User: The target is a polymer-forming cytoskeletal protein from Shewanella.

Target sequence: MFKRNKSTSELTYIAKSTCISGDTEFAGDALIGGQLKGQVISQGQITIEHEGTIQGQAQCYEMRIAGHFIGQLSCEKVIIMSTGTLEGEVASNQMEIHEGGQFIGMRIKETVNLLEGTQLFDDEKLKKLQELSAA

Starting binder: SIKLFKDEGRKIAIIEDGPVRVVDKDGNAREGKLYEIYILRDGKVHVKANANSPEQVREKLKELFPDDLEFAERVYQDWLEWLKQQ

This is the structural model for those sequences.
Amino acid sequence: MFKRNKSTSELTYIAKSTCISGDTEFAGDALIGGQLKGQVISQGQITIEHEGTIQGQAQCYEMRIAGHFIGQLSCEKVIIMSTGTLEGEVASNQMEIHEGGQFIGMRIKETVNLLEGTQLFDDEKLKKLQELSAA
Amino acid sequence: SIKLFKDEGRKIAIIEDGPVRVVDKDGNAREGKLYEIYILRDGKVHVKANANSPEQVREKLKELFPDDLEFAERVYQDWLEWLKQQ
Repeated sequence: MFKRNKSTSELTYIAKSTCISGDTEFAGDALIGGQLKGQVISQGQITIEHEGTIQGQAQCYEMRIAGHFIGQLSCEKVIIMSTGTLEGEVASNQMEIHEGGQFIGMRIKETVNLLEGTQLFDDEKLKKLQELSAA
Repeated sequence: SIKLFKDEGRKIAIIEDGPVRVVDKDGNAREGKLYEIYILRDGKVHVKANANSPEQVREKLKELFPDDLEFAERVYQDWLEWLKQQ
């Protein structure tokens, strides 16, 4: 379970010309104007600005997407803004979609711990769909 | 719950998932549902699409089958009738 600490909040800003590959951990909130590839972790809110991209796996409290997220996401709440696209798999207790926002993928209404190497969608939904496909 | 549609080797699954919060362009929020649309082929999930209203399901089906709009409409109508019986 993710819990946001509201007493203090650090903010990291990644400019649009910045590209980072690897494992990134933010102590608090982050605004992503550039490109992140790999594993991304925060205890707070990550906002992908309309020119920003995250590709890989992300775990945070709240993910706001005005740009592009591609891969696997686990969070308490995901918000797909009107310009945003989430492509892949998401595990979240709450999902909000603004008109124009795009979700292309599969959702589980719960959170998972991606750090434990858990496959986000190795579960019963995917297995059931594969069985229906084969029958 | 899953609705499976099968016709001459074409398989489409539509899963209702939710609730989700939907916000319109004026900023008004409502509780809605997430409809997951899957094209199933060769023992796997071939194509994925999502919608958050029945009208959007209809549009997504037309996008998925642009060369067979009559089939897309048939899938939509069968799904809509199945929903009324739930």

All structures and binding outcomes here are computed, and none is measured.

Is the A13S+P19W mutant predicted to bind better than the starting design?

Advisor: No, far worse. Both changes lie in the binder's second strand, where A13 grazes target L129 and P19 rests against target K109. The mutant has no reliable pose, so neither the polar serine nor the bulky tryptophan can be singled out.

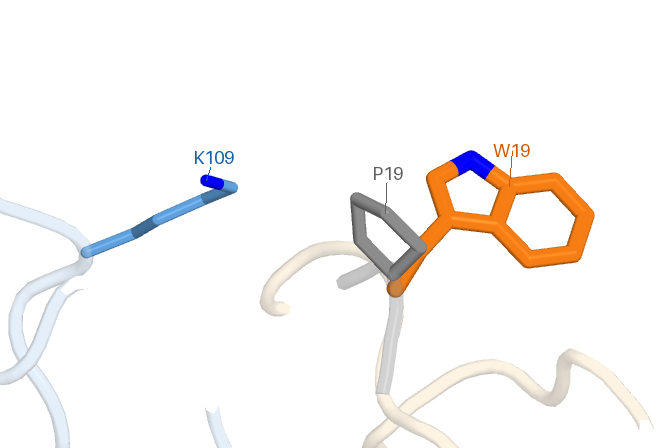
P19W near target K109, with the old side chain gray, the new one orange and target residues blue. Here and below, any dashes link polar atoms that lie close in one sampled model; some don't hold up in repeat predictions, and the text doesn't count them.

User: Which way does predicted binding move with K11Y?

Advisor: Downward. Binder K11 hydrogen-bonds to the target backbone at L132, S133 and A135, whereas tyrosine only leans on S133. Lysine's flexible, charged tip probably suits those backbone oxygens better than a ring does.

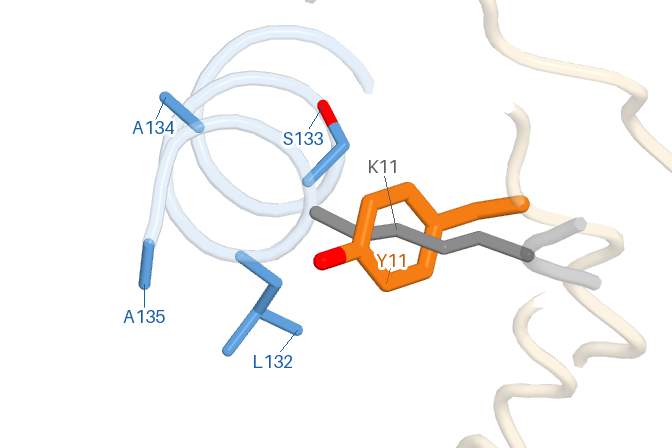
K11Y with target L132, S133, A134 and A135.

User: Is P19D expected to bind worse than the starting design?

Advisor: No, better, and it becomes the current lead. Proline's contact with target K109 gives way to a hydrogen bond from the binder's backbone to target R107. Unlike proline, aspartate has a backbone NH to offer, and its charge may suit these basic neighbors.

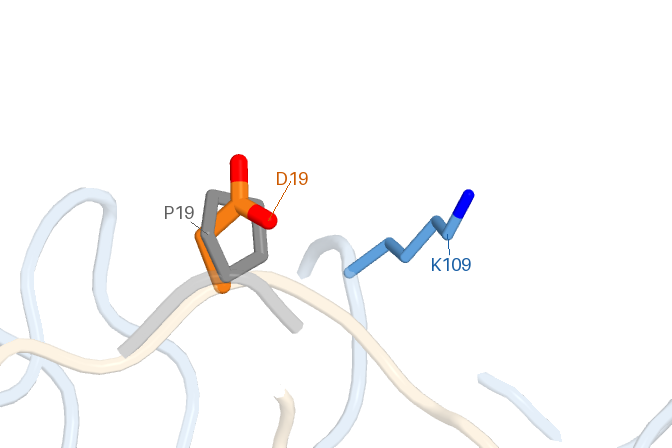
P19D with target K109.

User: Does adding N52Y make the modelled complex less stable?

Advisor: No, more stable, so it is carried forward. N52, in a binder loop, has no lasting contact with the target, while tyrosine reaches target I97. Covering that hydrophobic side chain plausibly outweighs the contacts lost at binder V20 and L34.

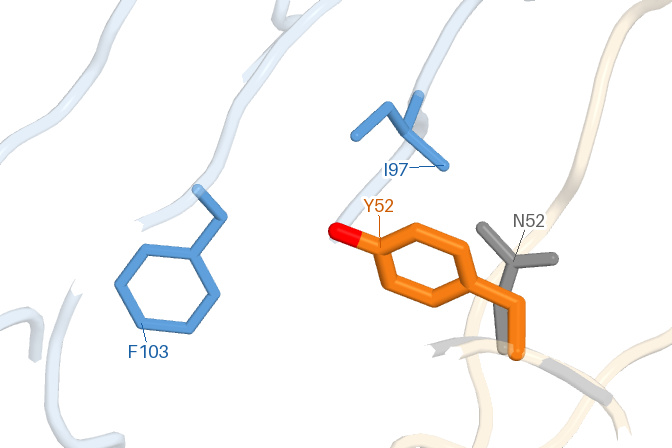
N52Y with target I97 and F103.

User: Is the target predicted to be held more firmly with D17G?

Advisor: No, less firmly. Binder D17, in the second strand, forms a salt bridge with target K125. Glycine makes a backbone hydrogen bond to target R107, but that apparently cannot replace the charge pair.

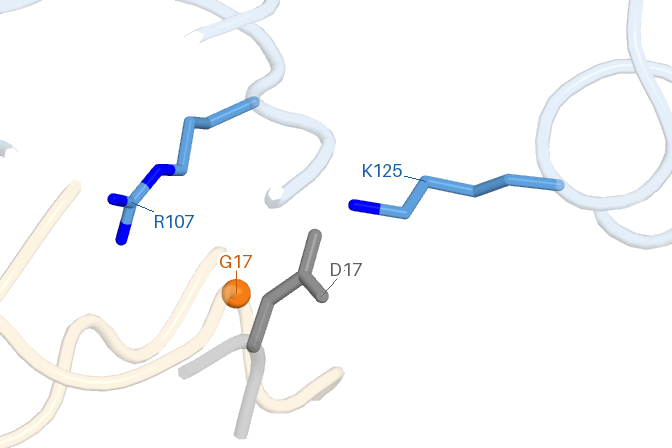
D17G with target R107 and K125.

User: Does V47L give a better predicted binder than the current lead?

Advisor: No, a much poorer one. Either residue in the binder's fourth strand sits against target G105, but the mutant loses the hydrogen bond from binder E36 to the backbone of target R107. The longer leucine may crowd a close fit.

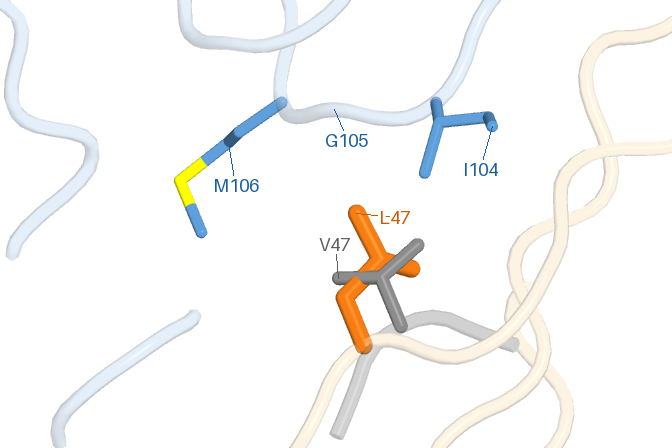
V47L with target I104, G105 and M106.

User: Where does V22W take computed binding?

Advisor: Sharply down. Binder V22, in the second strand, only brushes target I97. Tryptophan contacts both I97 and E99, but binder N50 loses its hydrogen bond to the backbone of target G105. The large ring may disturb the surrounding fit.

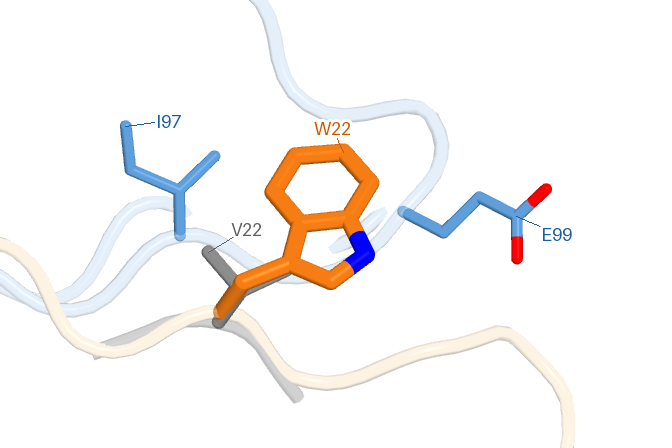
V22W with target I97 and E99.

User: Is D17S+R41K predicted to be worse than the current lead?

Advisor: Yes, it is worse. Serine reduces the salt bridge with target K125 to a hydrogen bond, while binder position 41 keeps its backbone bond to target S133. Binder D19 gains a salt bridge with target K109. The missing charge at 17 is a likely cause, though R41K may contribute.

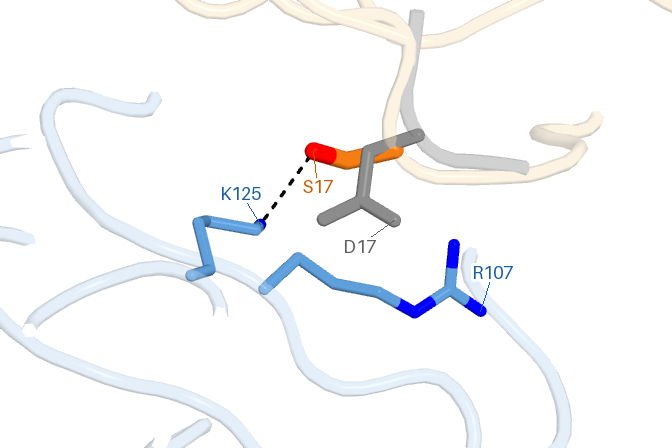
D17S with target R107 and K125.

User: Does N50E destabilize the predicted association?

Advisor: Yes, greatly. N50, in the binder's fourth strand, hydrogen-bonds to the target backbone at F103 and G105. Glutamate still touches F103 but loses those bonds, probably because a carboxylate cannot donate to backbone oxygens as an amide can.

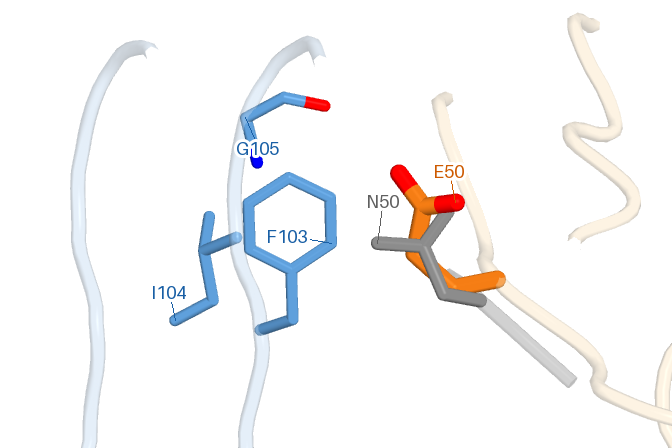
N50E with target F103, I104 and G105.

User: Does G9D+V45Y leave the target more firmly bound in the model?

Advisor: Yes, and this mutant becomes the current lead. Binder loop position 9 has no regular target contact before or after. In the fourth strand, V45 touches target L129 and Q130, while tyrosine touches just L129. Binder K11 loses its backbone partners, but binder L4 now meets target K128, and binder K6 hydrogen-bonds to the backbone of L129. This rearranged grip on the target's helix may explain the gain, but neither change can take sole credit.

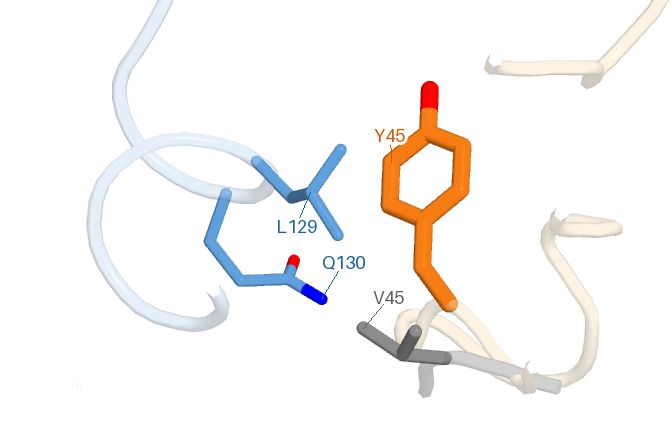
V45Y with target L129 and Q130.

User: Is V20Q+Y52F expected to be a better binder than the current lead?

Advisor: No, a far poorer one. In the lead, binder V20 lies against target M95 and binder Y52 against target I97. The mutant makes the former polar and strips the hydroxyl from the latter. With no dependable pose, contacts cannot tell which matters.

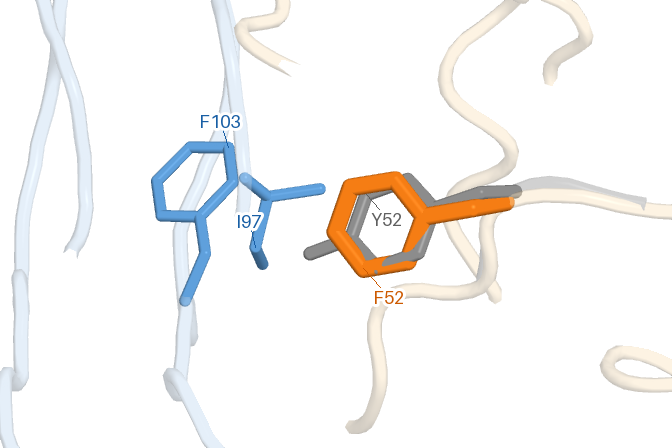
Y52F with target I97 and F103, the mutant laid onto the earlier design's pose.

User: Which direction does predicted binding go with L34Y?

Advisor: Steeply downward. L34, in the binder's third strand, sits against target F103 and R107. Tyrosine keeps these contacts, reaches target M95 and hydrogen-bonds to the backbone of G105. However, binder L4 and K6 lose their hold on target K128 and L129, suggesting that the ring fits at a cost elsewhere.

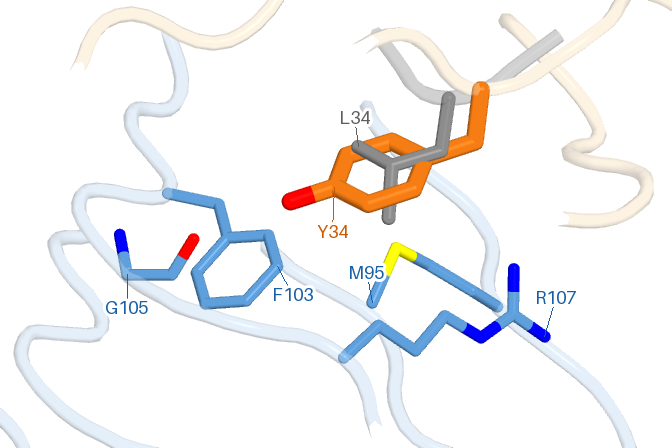
L34Y with target M95, F103, G105 and R107.

User: Is D17T worse at binding in the predictions?

Advisor: Yes, it is worse. Threonine touches target K125 but loses aspartate's salt bridge and its contacts with target R107. A new salt bridge from binder D19 to target K109 does not make up for this. As with glycine and serine, the result points to a need for negative charge at 17.

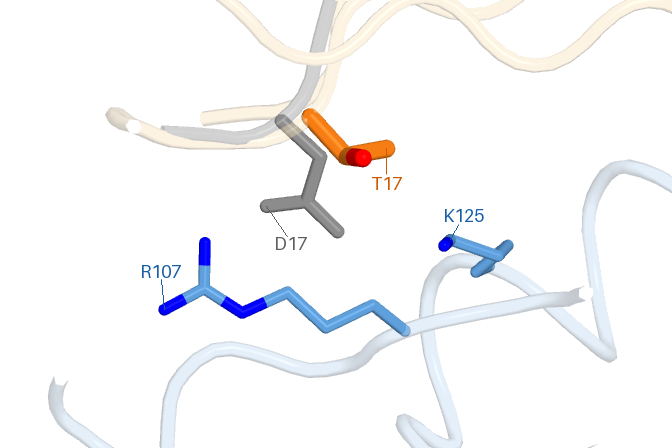
D17T with target R107 and K125.

User: Does D19W+G43Y make the computed association less stable?

Advisor: Yes, much less. Binder position 19 keeps its backbone bond to target R107, and loop position 43 still only skims target Q130. Both changes add bulk without new contacts of their own, and binder L4 and K6 let go of the helix. Either change could be responsible.

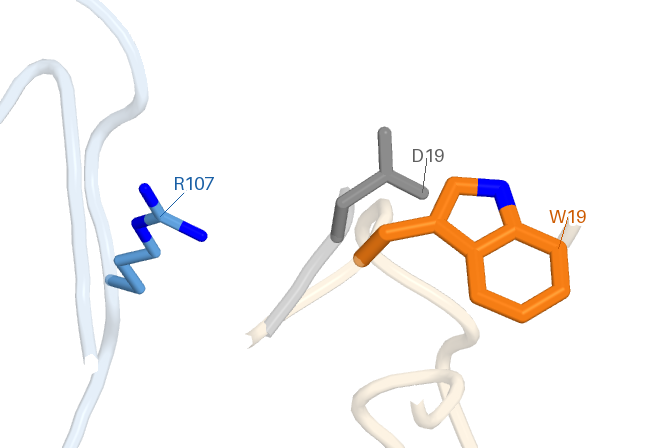
D19W with target R107.

User: Is the predicted hold on the target firmer with D24K?

Advisor: No, far weaker. Binder D24, in the second strand, is only marginally in contact with target E99, and lysine finds no consistent partner despite that nearby acid. The pose shifts, with contacts lost at binder L4, K6 and Y38. The local contacts do not explain why.

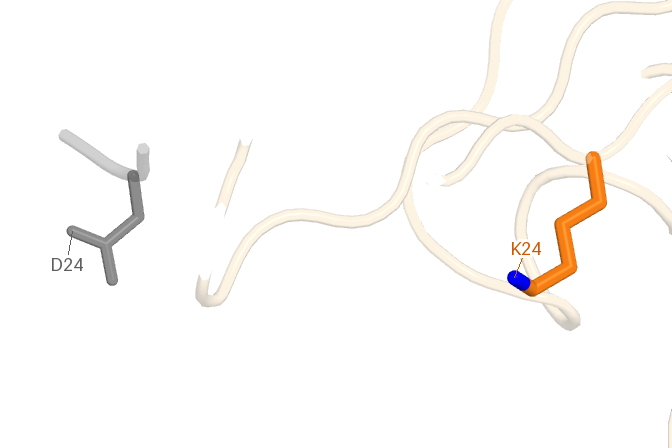
D24K with the old binder laid onto the new pose and no target residue close enough to draw.

User: Is Y45V+Y52N a better predicted binder than the current lead?

Advisor: No, it is much poorer. Both binder positions return to their starting residues. V45 touches target L126, L129 and Q130, and binder K11 regains its hydrogen bonds, but L4 and K6 lose their helix contacts and N52 hardly reaches target I97. This supports the tyrosines as a pair without separating their effects.

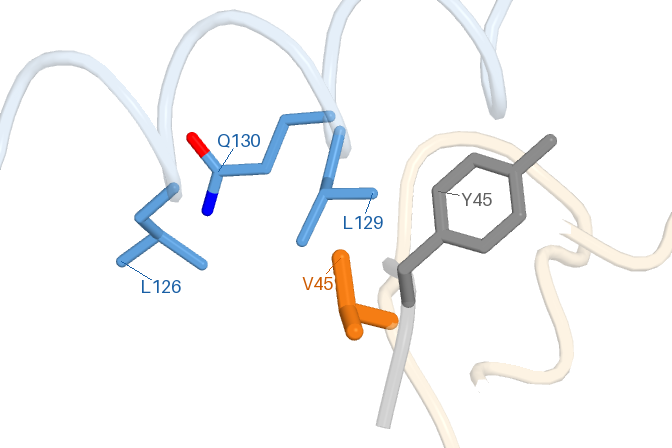
Y45V with target L126, L129 and Q130.

User: How does modelled binding move with V22I?

Advisor: Far downward. In the current lead, binder V22 packs against target I97, whereas isoleucine scarcely meets it, and binder L4 and K6 again lose the helix. Together with V22W, this suggests little room for anything larger than valine.

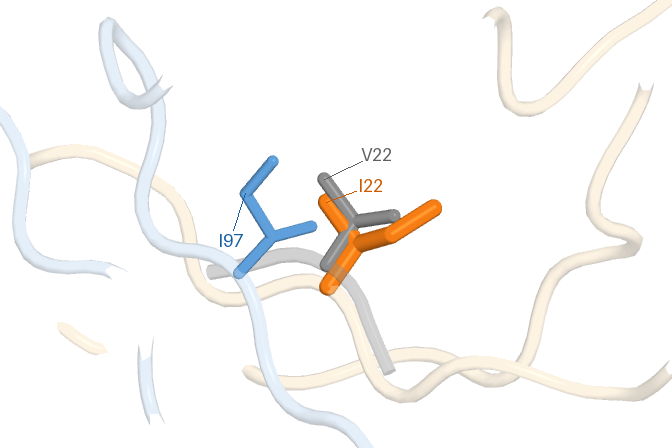
V22I with target I97.

User: Which design comes out best, and what does this target want from a binder?

Advisor: The best carries G9D+P19D+V45Y+N52Y. It is predicted to bind far better than the starting design, with a confidently modelled interface.

Final binder: SIKLFKDEDRKIAIIEDGDVRVVDKDGNAREGKLYEIYILRDGKYHVKANAYSPEQVREKLKELFPDDLEFAERVYQDWLEWLKQQ

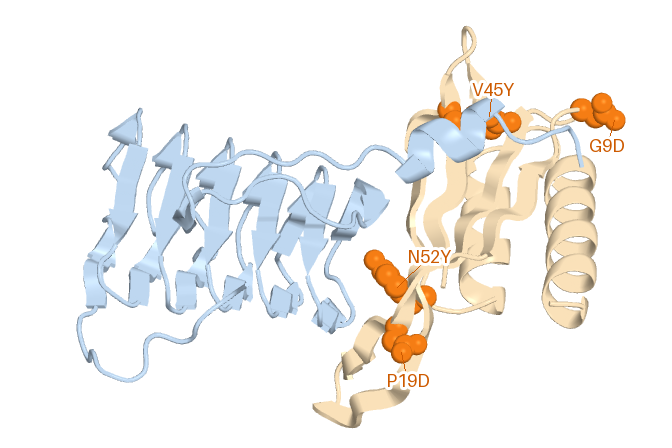
The final complex, with the target pale blue, the binder pale orange and side chains that differ from the start as orange spheres.

The predictions favor a binder that pairs with a target strand while gripping the helix around K125 to L129. Binder R21 and V23 make backbone hydrogen bonds along target M95, I97 and E99, with R21 also forming a salt bridge to E96. On the helix, binder L4, I15, Y38 and Y45 gather around target L129, and K6 bonds to its backbone.

Among the polar positions, the predictions favor acidic binder residues D17 and E36 facing target K125, aspartate over proline at 19 beside target R107, and an amide at 50 for the backbone of target G105. Among the packing positions, they favor tyrosine at binder 52 over target I97, with compact hydrophobic side chains at V22, L34 and V47.

They disfavor enlarging those three, removing the charge at 17, or putting glutamate at 50 or lysine at 24. Extra contact at the changed residue is no guarantee of better predicted binding, since it can come with losses elsewhere in the interface.